Mutating a nanobody against a Gregarina niphandrodes C2 domain-containing protein

The target, from a C2 domain-containing protein of Gregarina niphandrodes: MQLSVTIHSAAGFQKHTGLVDKTDIYVELQCGAQSWRTSVAKDAGSHGSFEETWTFEADPGLSEILIKACDAKHLQSDELLAQGKIHFDQRPGFFYTGEVALQDDKHGREPCIRMTIQCS

The starting binder, a 122-residue nanobody: QVQLQESGGGLVQPGGSLTLSCAASGYTSSNSDMGWFRQAPGKENEGVAAIWSNNDYTTYADSVKGRFTISRDNAKDTVYLRMNSLKPEDTAIYYCASFPYDGGSGPIQKYWGQGTQVTVSS

The two are predicted to dock like this:
Amino acid sequence: MQLSVTIHSAAGFQKHTGLVDKTDIYVELQCGAQSWRTSVAKDAGSHGSFEETWTFEADPGLSEILIKACDAKHLQSDELLAQGKIHFDQRPGFFYTGEVALQDDKHGREPCIRMTIQCS
Amino acid sequence: QVQLQESGGGLVQPGGSLTLSCAASGYTSSNSDMGWFRQAPGKENEGVAAIWSNNDYTTYADSVKGRFTISRDNAKDTVYLRMNSLKPEDTAIYYCASFPYDGGSGPIQKYWGQGTQVTVSS
């Protein structure tokens, strides 16, 4: 079944040091064996805007999207900032839009992603 | 496509100085973050310095802090690495890198120059 997942924005990743590294955020999605990521929103610790859509054919029986918010590093490996998941139903006309709270891995206070999911 | 060309490498004695240049050309080159990496014989690539396109922020590997300075001339689409107090362990091929950060499947794409050799030896 075809899924369209739109990442609208990310918020709540404010850096607590603010000295050298700026928080440049991208969102990675995984649904079964398929994955995708947004572009990088630069200097987006408090808020980043994306408005980017992933459209794909979801394998039968899947009902969950894994979400990772990452800090794009220049000289080092990227850092996982927060992660979570969202449930969806694989049925024609399924629709969700709203905020998804993520689990913070020591960097933000209340990280979240605004997203839309449509099944057709 | 971003194209990167390094220059300014060479042979220098310990304690000496060199400045590397990286000329960037192509689509959106002035809006990309830029950096320098190096690879010594038999070693992995090591990040050396980076500069953000949207502010004055820079970052450095611990091994070069206080000795190296990255800077940018947006009018010339050129990034520089001024290297002072050079040591034999700084001997490497130095690569310029561009970070356009486009989305999609797979890892975040970096674009690389051809490299310039820096040799620190008496």

The site spans target strands carrying Y26 and R37 and loops carrying K22, D24, V40, K42, H74 and L75. The binder's CDR3 runs along the stretch from R37 to V40, while CDR1, CDR2 and framework residue F37 meet the loops. Numbering is sequential along each chain, with no antibody scheme.

All structures and changes in binding here are predicted; none is measured. Each design mutates the reference, the best binder so far.

1. The first design changes G to A at position 103 and I to R at position 108. G103 only brushes target R37 to S39, while I108 rests on Y26 and R37. Taken together, the mutations appear to favor predicted binding greatly, and this becomes the reference. A103 packs against target W36 and T38. R108 keeps isoleucine's contacts and adds A72, a hydrogen bond to the K73 backbone and a salt bridge to D78. Its long stem probably stands in for isoleucine while its tip reaches the acid, though either mutation may contribute.

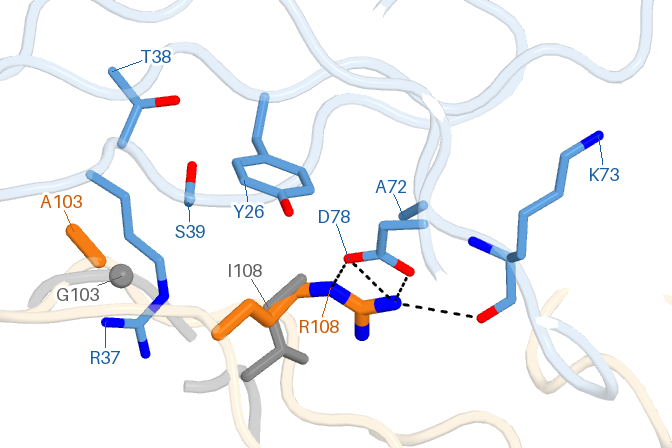
I to R at position 108 and G to A at position 103, old side chains gray and new orange, with target residues including Y26, T38 and D78 in blue. These views use one predicted model apiece and draw its polar contacts as dashes; the text follows the consensus of the predictions, so the two can differ.

2. Next come F to M at position 99, D to Y at position 102 and G to T at position 104. F99 leans on target H74, D102 grazes R37 to S39, and G104 pairs backbones with R37. Under these mutations, the interface is expected to become much weaker. M99 and T104 keep those contacts and Y102 makes a backbone hydrogen bond to R37, but binder S53 and N54 lose their bonds to K42. Bulk in CDR3 may shift CDR2's seating.

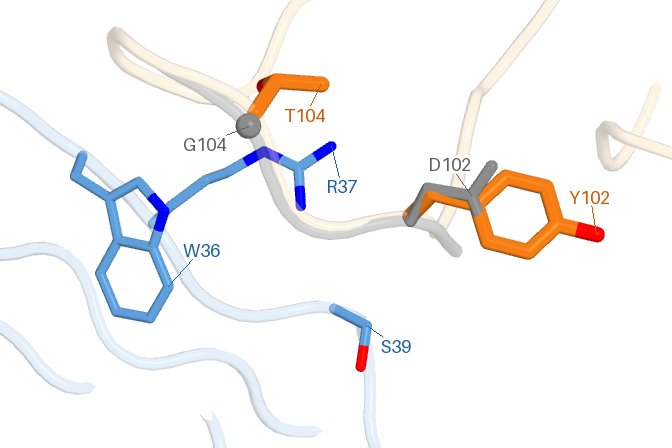
D to Y at position 102 and G to T at position 104, with target W36, R37 and S39.

3. This design has Y to F at position 101, A to L at position 103 and R to D at position 108. Y101 hydrogen-bonds to target V40 and K42, A103 sits on W36 and T38, and R108 pairs with D78. The predicted effect on binding is strongly detrimental. No reliable pose emerges; an acid facing D78 is one plausible cause.

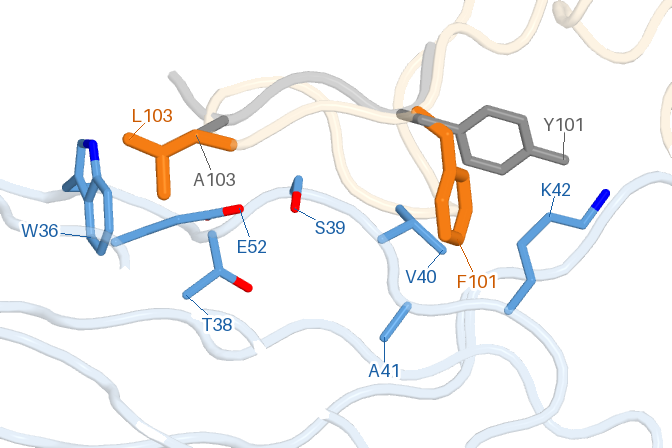
Y to F at position 101 and A to L at position 103, overlaid on the reference pose near target W36, T38 and K42.

4. Here Y to H at position 101 replaces the ring on target V40 and K42, and D to Y at position 102 replaces an acid skimming R37 to S39. With both, the design is predicted to be a far poorer binder than the reference. It docks differently, with H101 hydrogen-bonded to target R37 and Y102 just reaching E28 and K68, which suggests this stretch helps set CDR3's register.

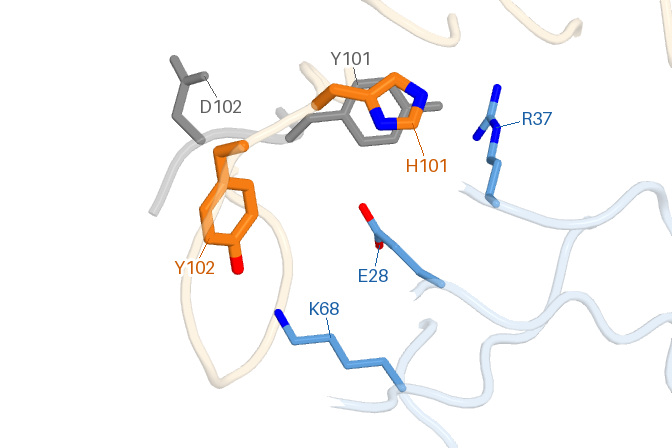
Y to H at position 101 and D to Y at position 102, with the reference overlaid on the new pose near target E28, R37 and K68.

5. Consider A to N at position 50, Y to F at position 57 and A to G at position 103. A50 lies against target H74 and L75, Y57 brushes K22, and A103 meets W36 and T38. The set sharply worsens computed binding and leaves the pose uncertain. A polar amide beside L75 and the lost methyl at 103 are both suspects.

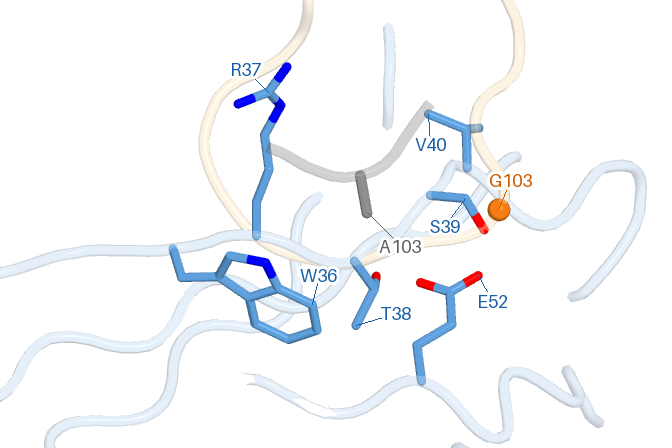
A to G at position 103, overlaid on the reference pose near target W36 and T38.

6. The mutations are D to W at position 102, P to L at position 107 and K to F at position 110. The old residues make only glancing contacts: D102 with target R37 to S39, P107 with E28 and R37, and K110 with H74. As a group, they appear to disfavor predicted binding heavily. The binder cannot be placed with confidence, perhaps because the original residues help shape CDR3.

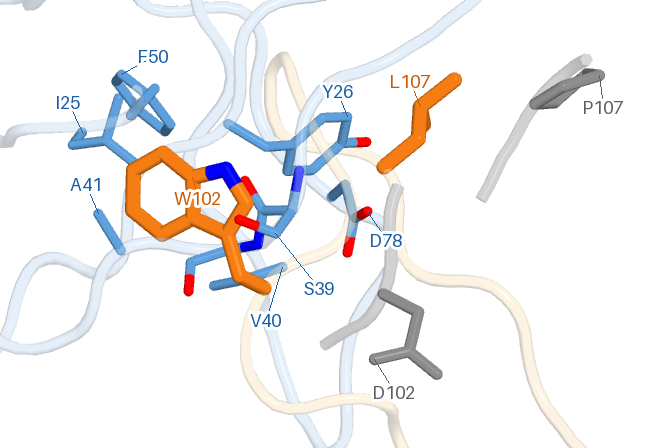
D to W at position 102 and P to L at position 107, overlaid on the reference pose near target Y26, S39 and V40.

7. Now come A to G at position 50, S to K at position 53 and D to A at position 102. A50 touches target H74 and L75, S53 hydrogen-bonds to K42, and D102 lies loosely by R37 to S39. With these changes, the modelled interface becomes far weaker, with no dependable pose. A lysine facing K42 could be repelled, though there are no contacts to confirm it.

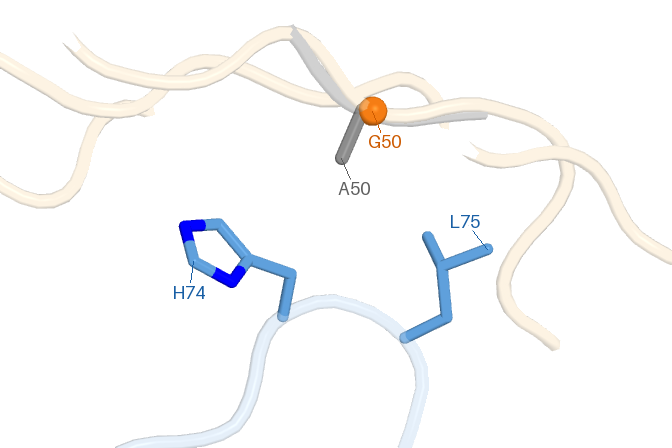
A to G at position 50, overlaid on the reference pose near target H74 and L75.

8. This design pairs P to V at position 107 with R to Y at position 108. P107 grazes target E28 and R37; R108 lies across Y26, R37 and A72 and bonds to K73 and D78. The computed effect is very unfavorable, and the pose is unresolved. Tyrosine cannot form the salt bridge, and losing proline may loosen the loop.

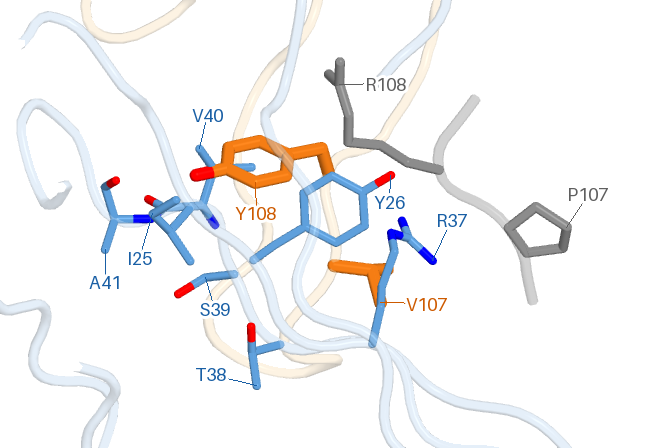
R to Y at position 108 and P to V at position 107, overlaid on the reference pose near target Y26, R37 and V40.

9. The changes are N to G at position 54, F to S at position 99 and A to G at position 103. N54 hydrogen-bonds to target K42, F99 covers H74, and A103 contacts W36 and T38. In the binder, they give much poorer expected binding than the reference, without a trustworthy pose. Each shortens a contacting side chain, so the losses probably add up.

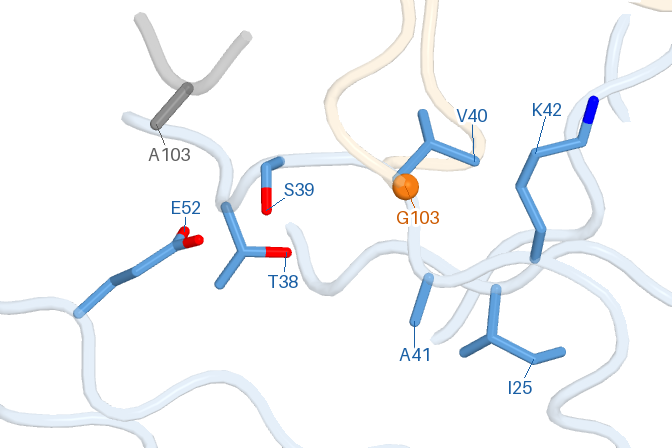
A to G at position 103, overlaid on the reference pose near target T38, S39 and V40.

10. Take Y to D at position 57 and G to Y at position 106, where Y57 skims target K22 and G106 makes a backbone hydrogen bond to R37. The pair worsens predicted binding. D57 gains a salt bridge to K22 and Y106 settles on target E28 and S35, but glycine's bond disappears, as do those from binder N54 and Y101 to K42. The new contacts apparently do not repay the losses.

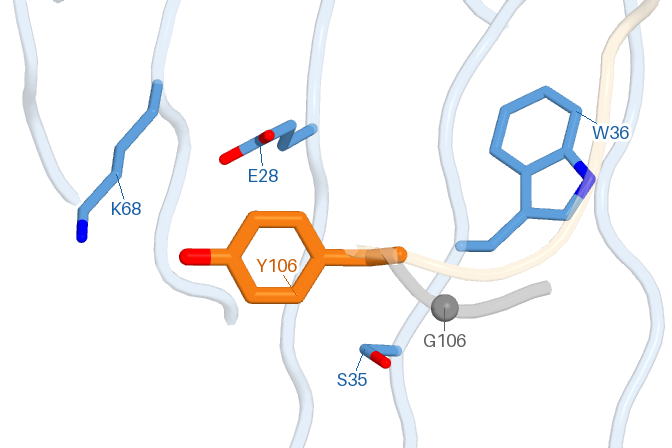
G to Y at position 106, with target E28, S35, W36 and K68.

11. This design has N to Y at position 55, G to D at position 104 and S to Y at position 105. N55 hardly reaches target K22, whereas G104 and S105 hold R37 through backbone hydrogen bonds. Together, the mutations appear to disfavor modelled binding strongly. No convincing pose results; larger side chains may keep CDR3 from lying close to the strand.

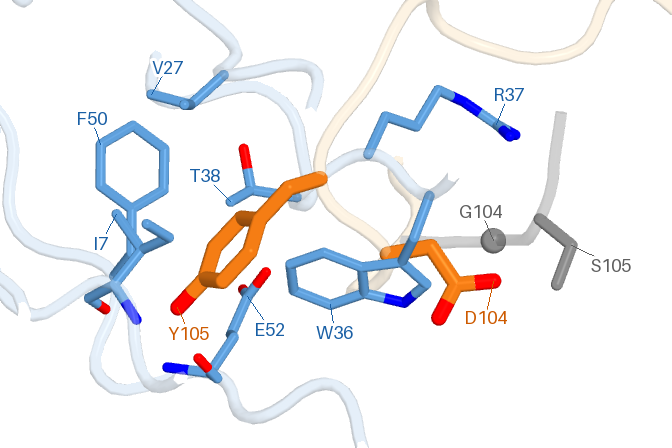
S to Y at position 105 and G to D at position 104, overlaid on the reference pose near target W36, R37 and T38.

12. Next are A to W at position 50, Y to E at position 101 and R to L at position 108. A50 meets target H74 and L75, Y101 engages V40 and K42, and R108 bridges to D78. Under this set, the interface is predicted to weaken greatly. W50 keeps alanine's partners, E101 forms a salt bridge with K42, and L108 still rests on Y26 and R37. Binder K110 takes over D78, while S53 and N54 let go of K42. These substitute charge pairs seem not to compensate.

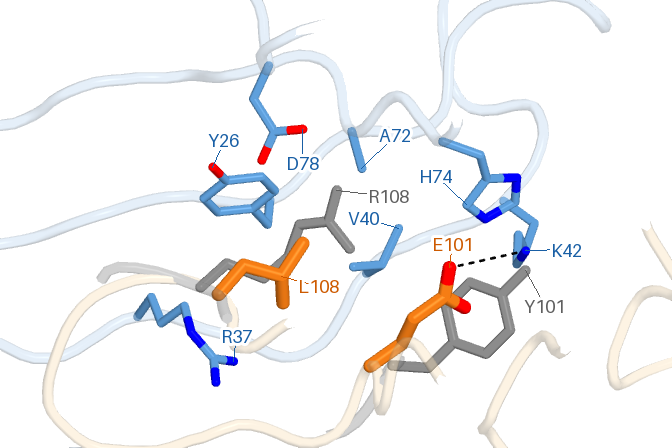
R to L at position 108 and Y to E at position 101, with target Y26, R37, K42 and D78.

13. The mutations are Y to E at position 57, F to M at position 99 and Y to R at position 101. Y57 brushes target K22, F99 rests on H74, and Y101 bonds to V40 and K42. The predicted effect is favorable, and this becomes the reference. R101 keeps the backbone pairing with V40 and adds a salt bridge to target D24. E57 replaces binder D33 as the salt-bridge partner of K42, and M99 stays on H74. Better charge matching is the likely gain, although no mutation is tested alone.

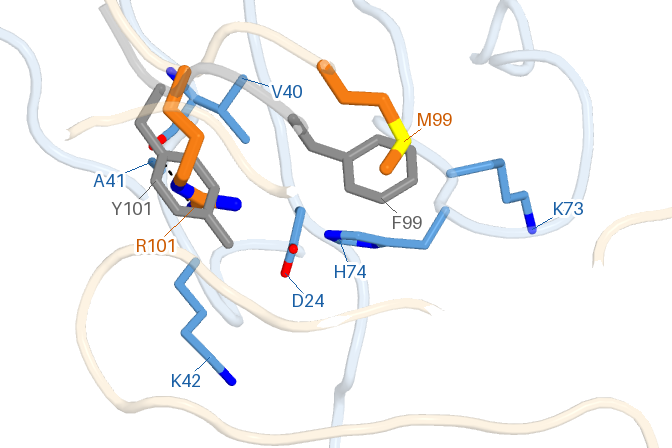
Y to R at position 101 and F to M at position 99, with target D24, V40, K42 and H74.

14. Here the changes are D to T at position 33, N to W at position 55 and R to Y at position 108. D33 hydrogen-bonds to target H74, N55 grazes K42, and R108 pairs with D78. The result is expected to bind far less well than the reference, and has no settled pose. As in design 8, losing the charge at 108 may contribute.

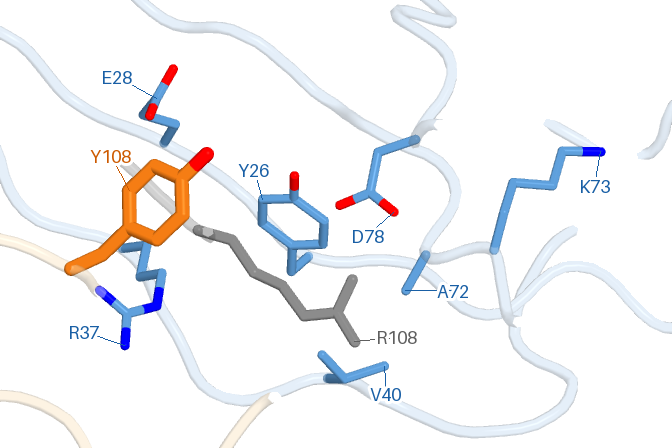
R to Y at position 108, overlaid on the reference pose near target Y26, R37 and D78.

15. Consider W to F at position 52, N to D at position 54 and T to M at position 59. W52 lies against target K42 and H74, N54 just reaches K42, and T59 touches L75. These worsen computed binding considerably. F52 and M59 now contact target K73, D54 sits near the like-charged D24, and binder E57 and M99 lose K42 and H74, respectively. The smaller ring and the repulsion may both unseat CDR2.

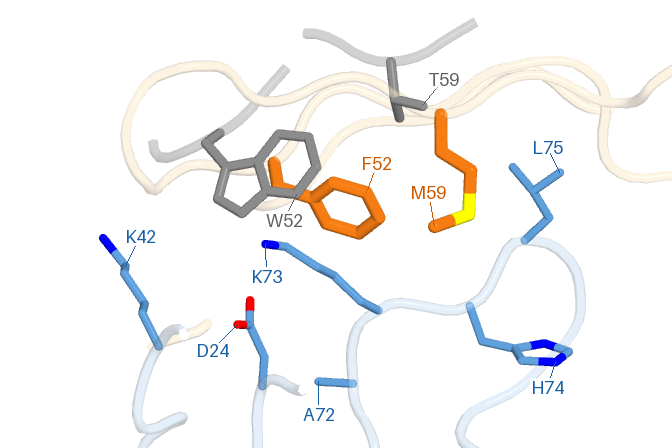
W to F at position 52 and T to M at position 59, with target K42, K73, H74 and L75.

16. This design combines A to V at position 103, where alanine meets target W36 and T38, with R to L at position 108, where arginine crosses Y26 and R37 to D78. Jointly, they appear to disfavor predicted binding severely, and the docking is uncertain. Leucine forfeits the salt bridge, and branched valine may crowd the space alanine fits.

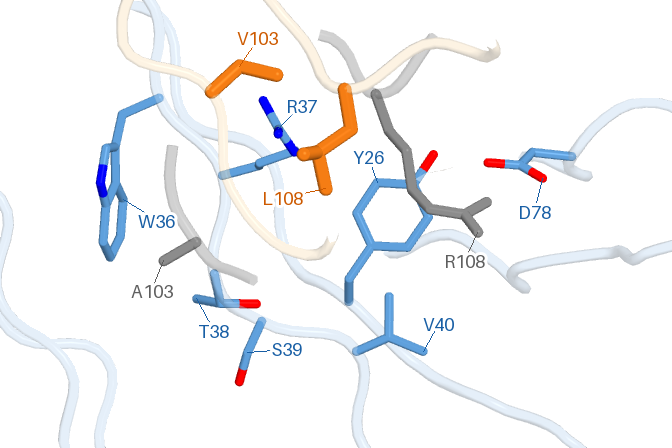
R to L at position 108 and A to V at position 103, overlaid on the reference pose near target W36, T38 and D78.

17. Now come S to G at position 30, N to G at position 55 and K to R at position 110. S30 has no lasting contact, N55 skims target K42, and K110 hydrogen-bonds to the Q76 backbone. Under these mutations, the interface is expected to strengthen, and this becomes the reference. R110 bonds to the backbones of target K73, H74 and Q76 and joins R108 on D78. Its broad guanidinium group is the likeliest reason, though the glycines, which make no steady contact, could act through loop shape.

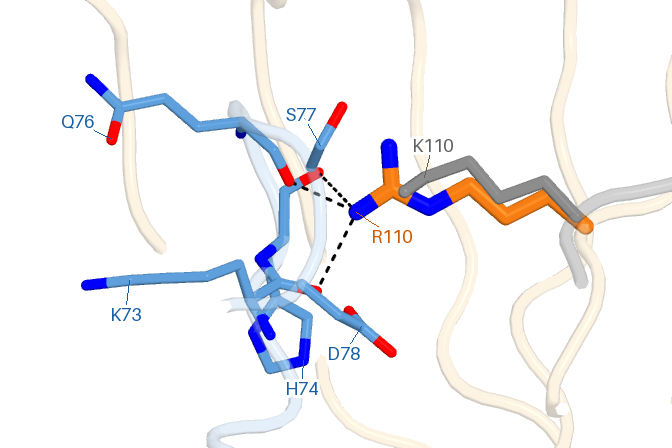
K to R at position 110, with target K73, H74, Q76 and D78.

18. This design has W to Y at position 52, N to D at position 54 and R to M at position 101. W52 hydrogen-bonds to target D24 and covers K42 and H74, N54 has no stable partner, and R101 engages D24 and V40. The computed effect is detrimental. Y52 retains only H74, while M101 keeps the V40 backbone pairing and leans on K42, whose salt bridge to binder E57 disappears. Losing that bridge and the hold on D24 probably explains the decline.

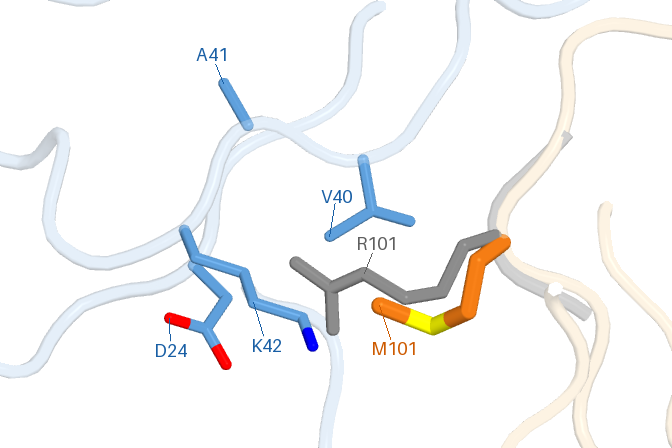
R to M at position 101, with target D24, V40, A41 and K42.

The best overall is design 17, which carries the mutations of designs 1, 13 and 17 and is predicted, with a confident pose, to bind far better than the start.

Its sequence: QVQLQESGGGLVQPGGSLTLSCAASGYTSGNSDMGWFRQAPGKENEGVAAIWSNGDETTYADSVKGRFTISRDNAKDTVYLRMNSLKPEDTAIYYCASMPRDAGSGPRQRYWGQGTQVTVSS

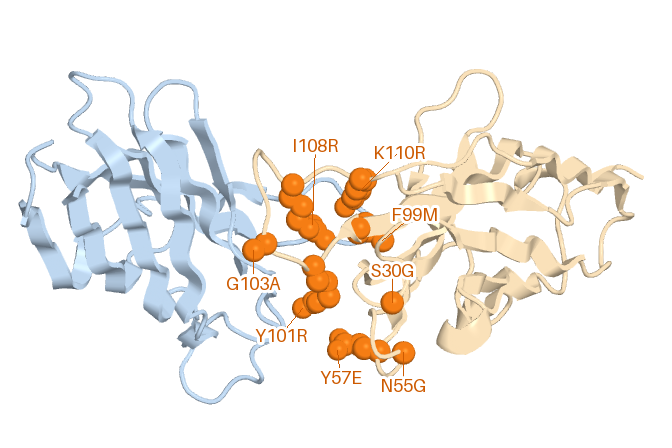
The final complex, target pale blue and binder pale orange, with side chains that differ from the start as orange spheres.

The predictions favor a binder that meets this target's charges with long, complementary side chains: arginine at 108 and 110 for D78, arginine at 101 for D24, and glutamate at 57 for K42. They also favor a slim CDR3, with alanine at 103 against target W36 and T38, and glycine, serine and glycine at 104 to 106 making backbone hydrogen bonds along S35 and R37. Binder D33, A50, W52 and M99 surround target H74, while F37 and T59 cover L75.

Because mutations always come in groups, these preferences are inferences. The predictions argue against removing the charge at 108, enlarging residues 103 to 106, shrinking the tryptophan at 52, or placing an acid at 54 or a large aromatic at 102. They also disfavor new salt bridges or packing bought at the cost of the backbone bonds that seat CDR3.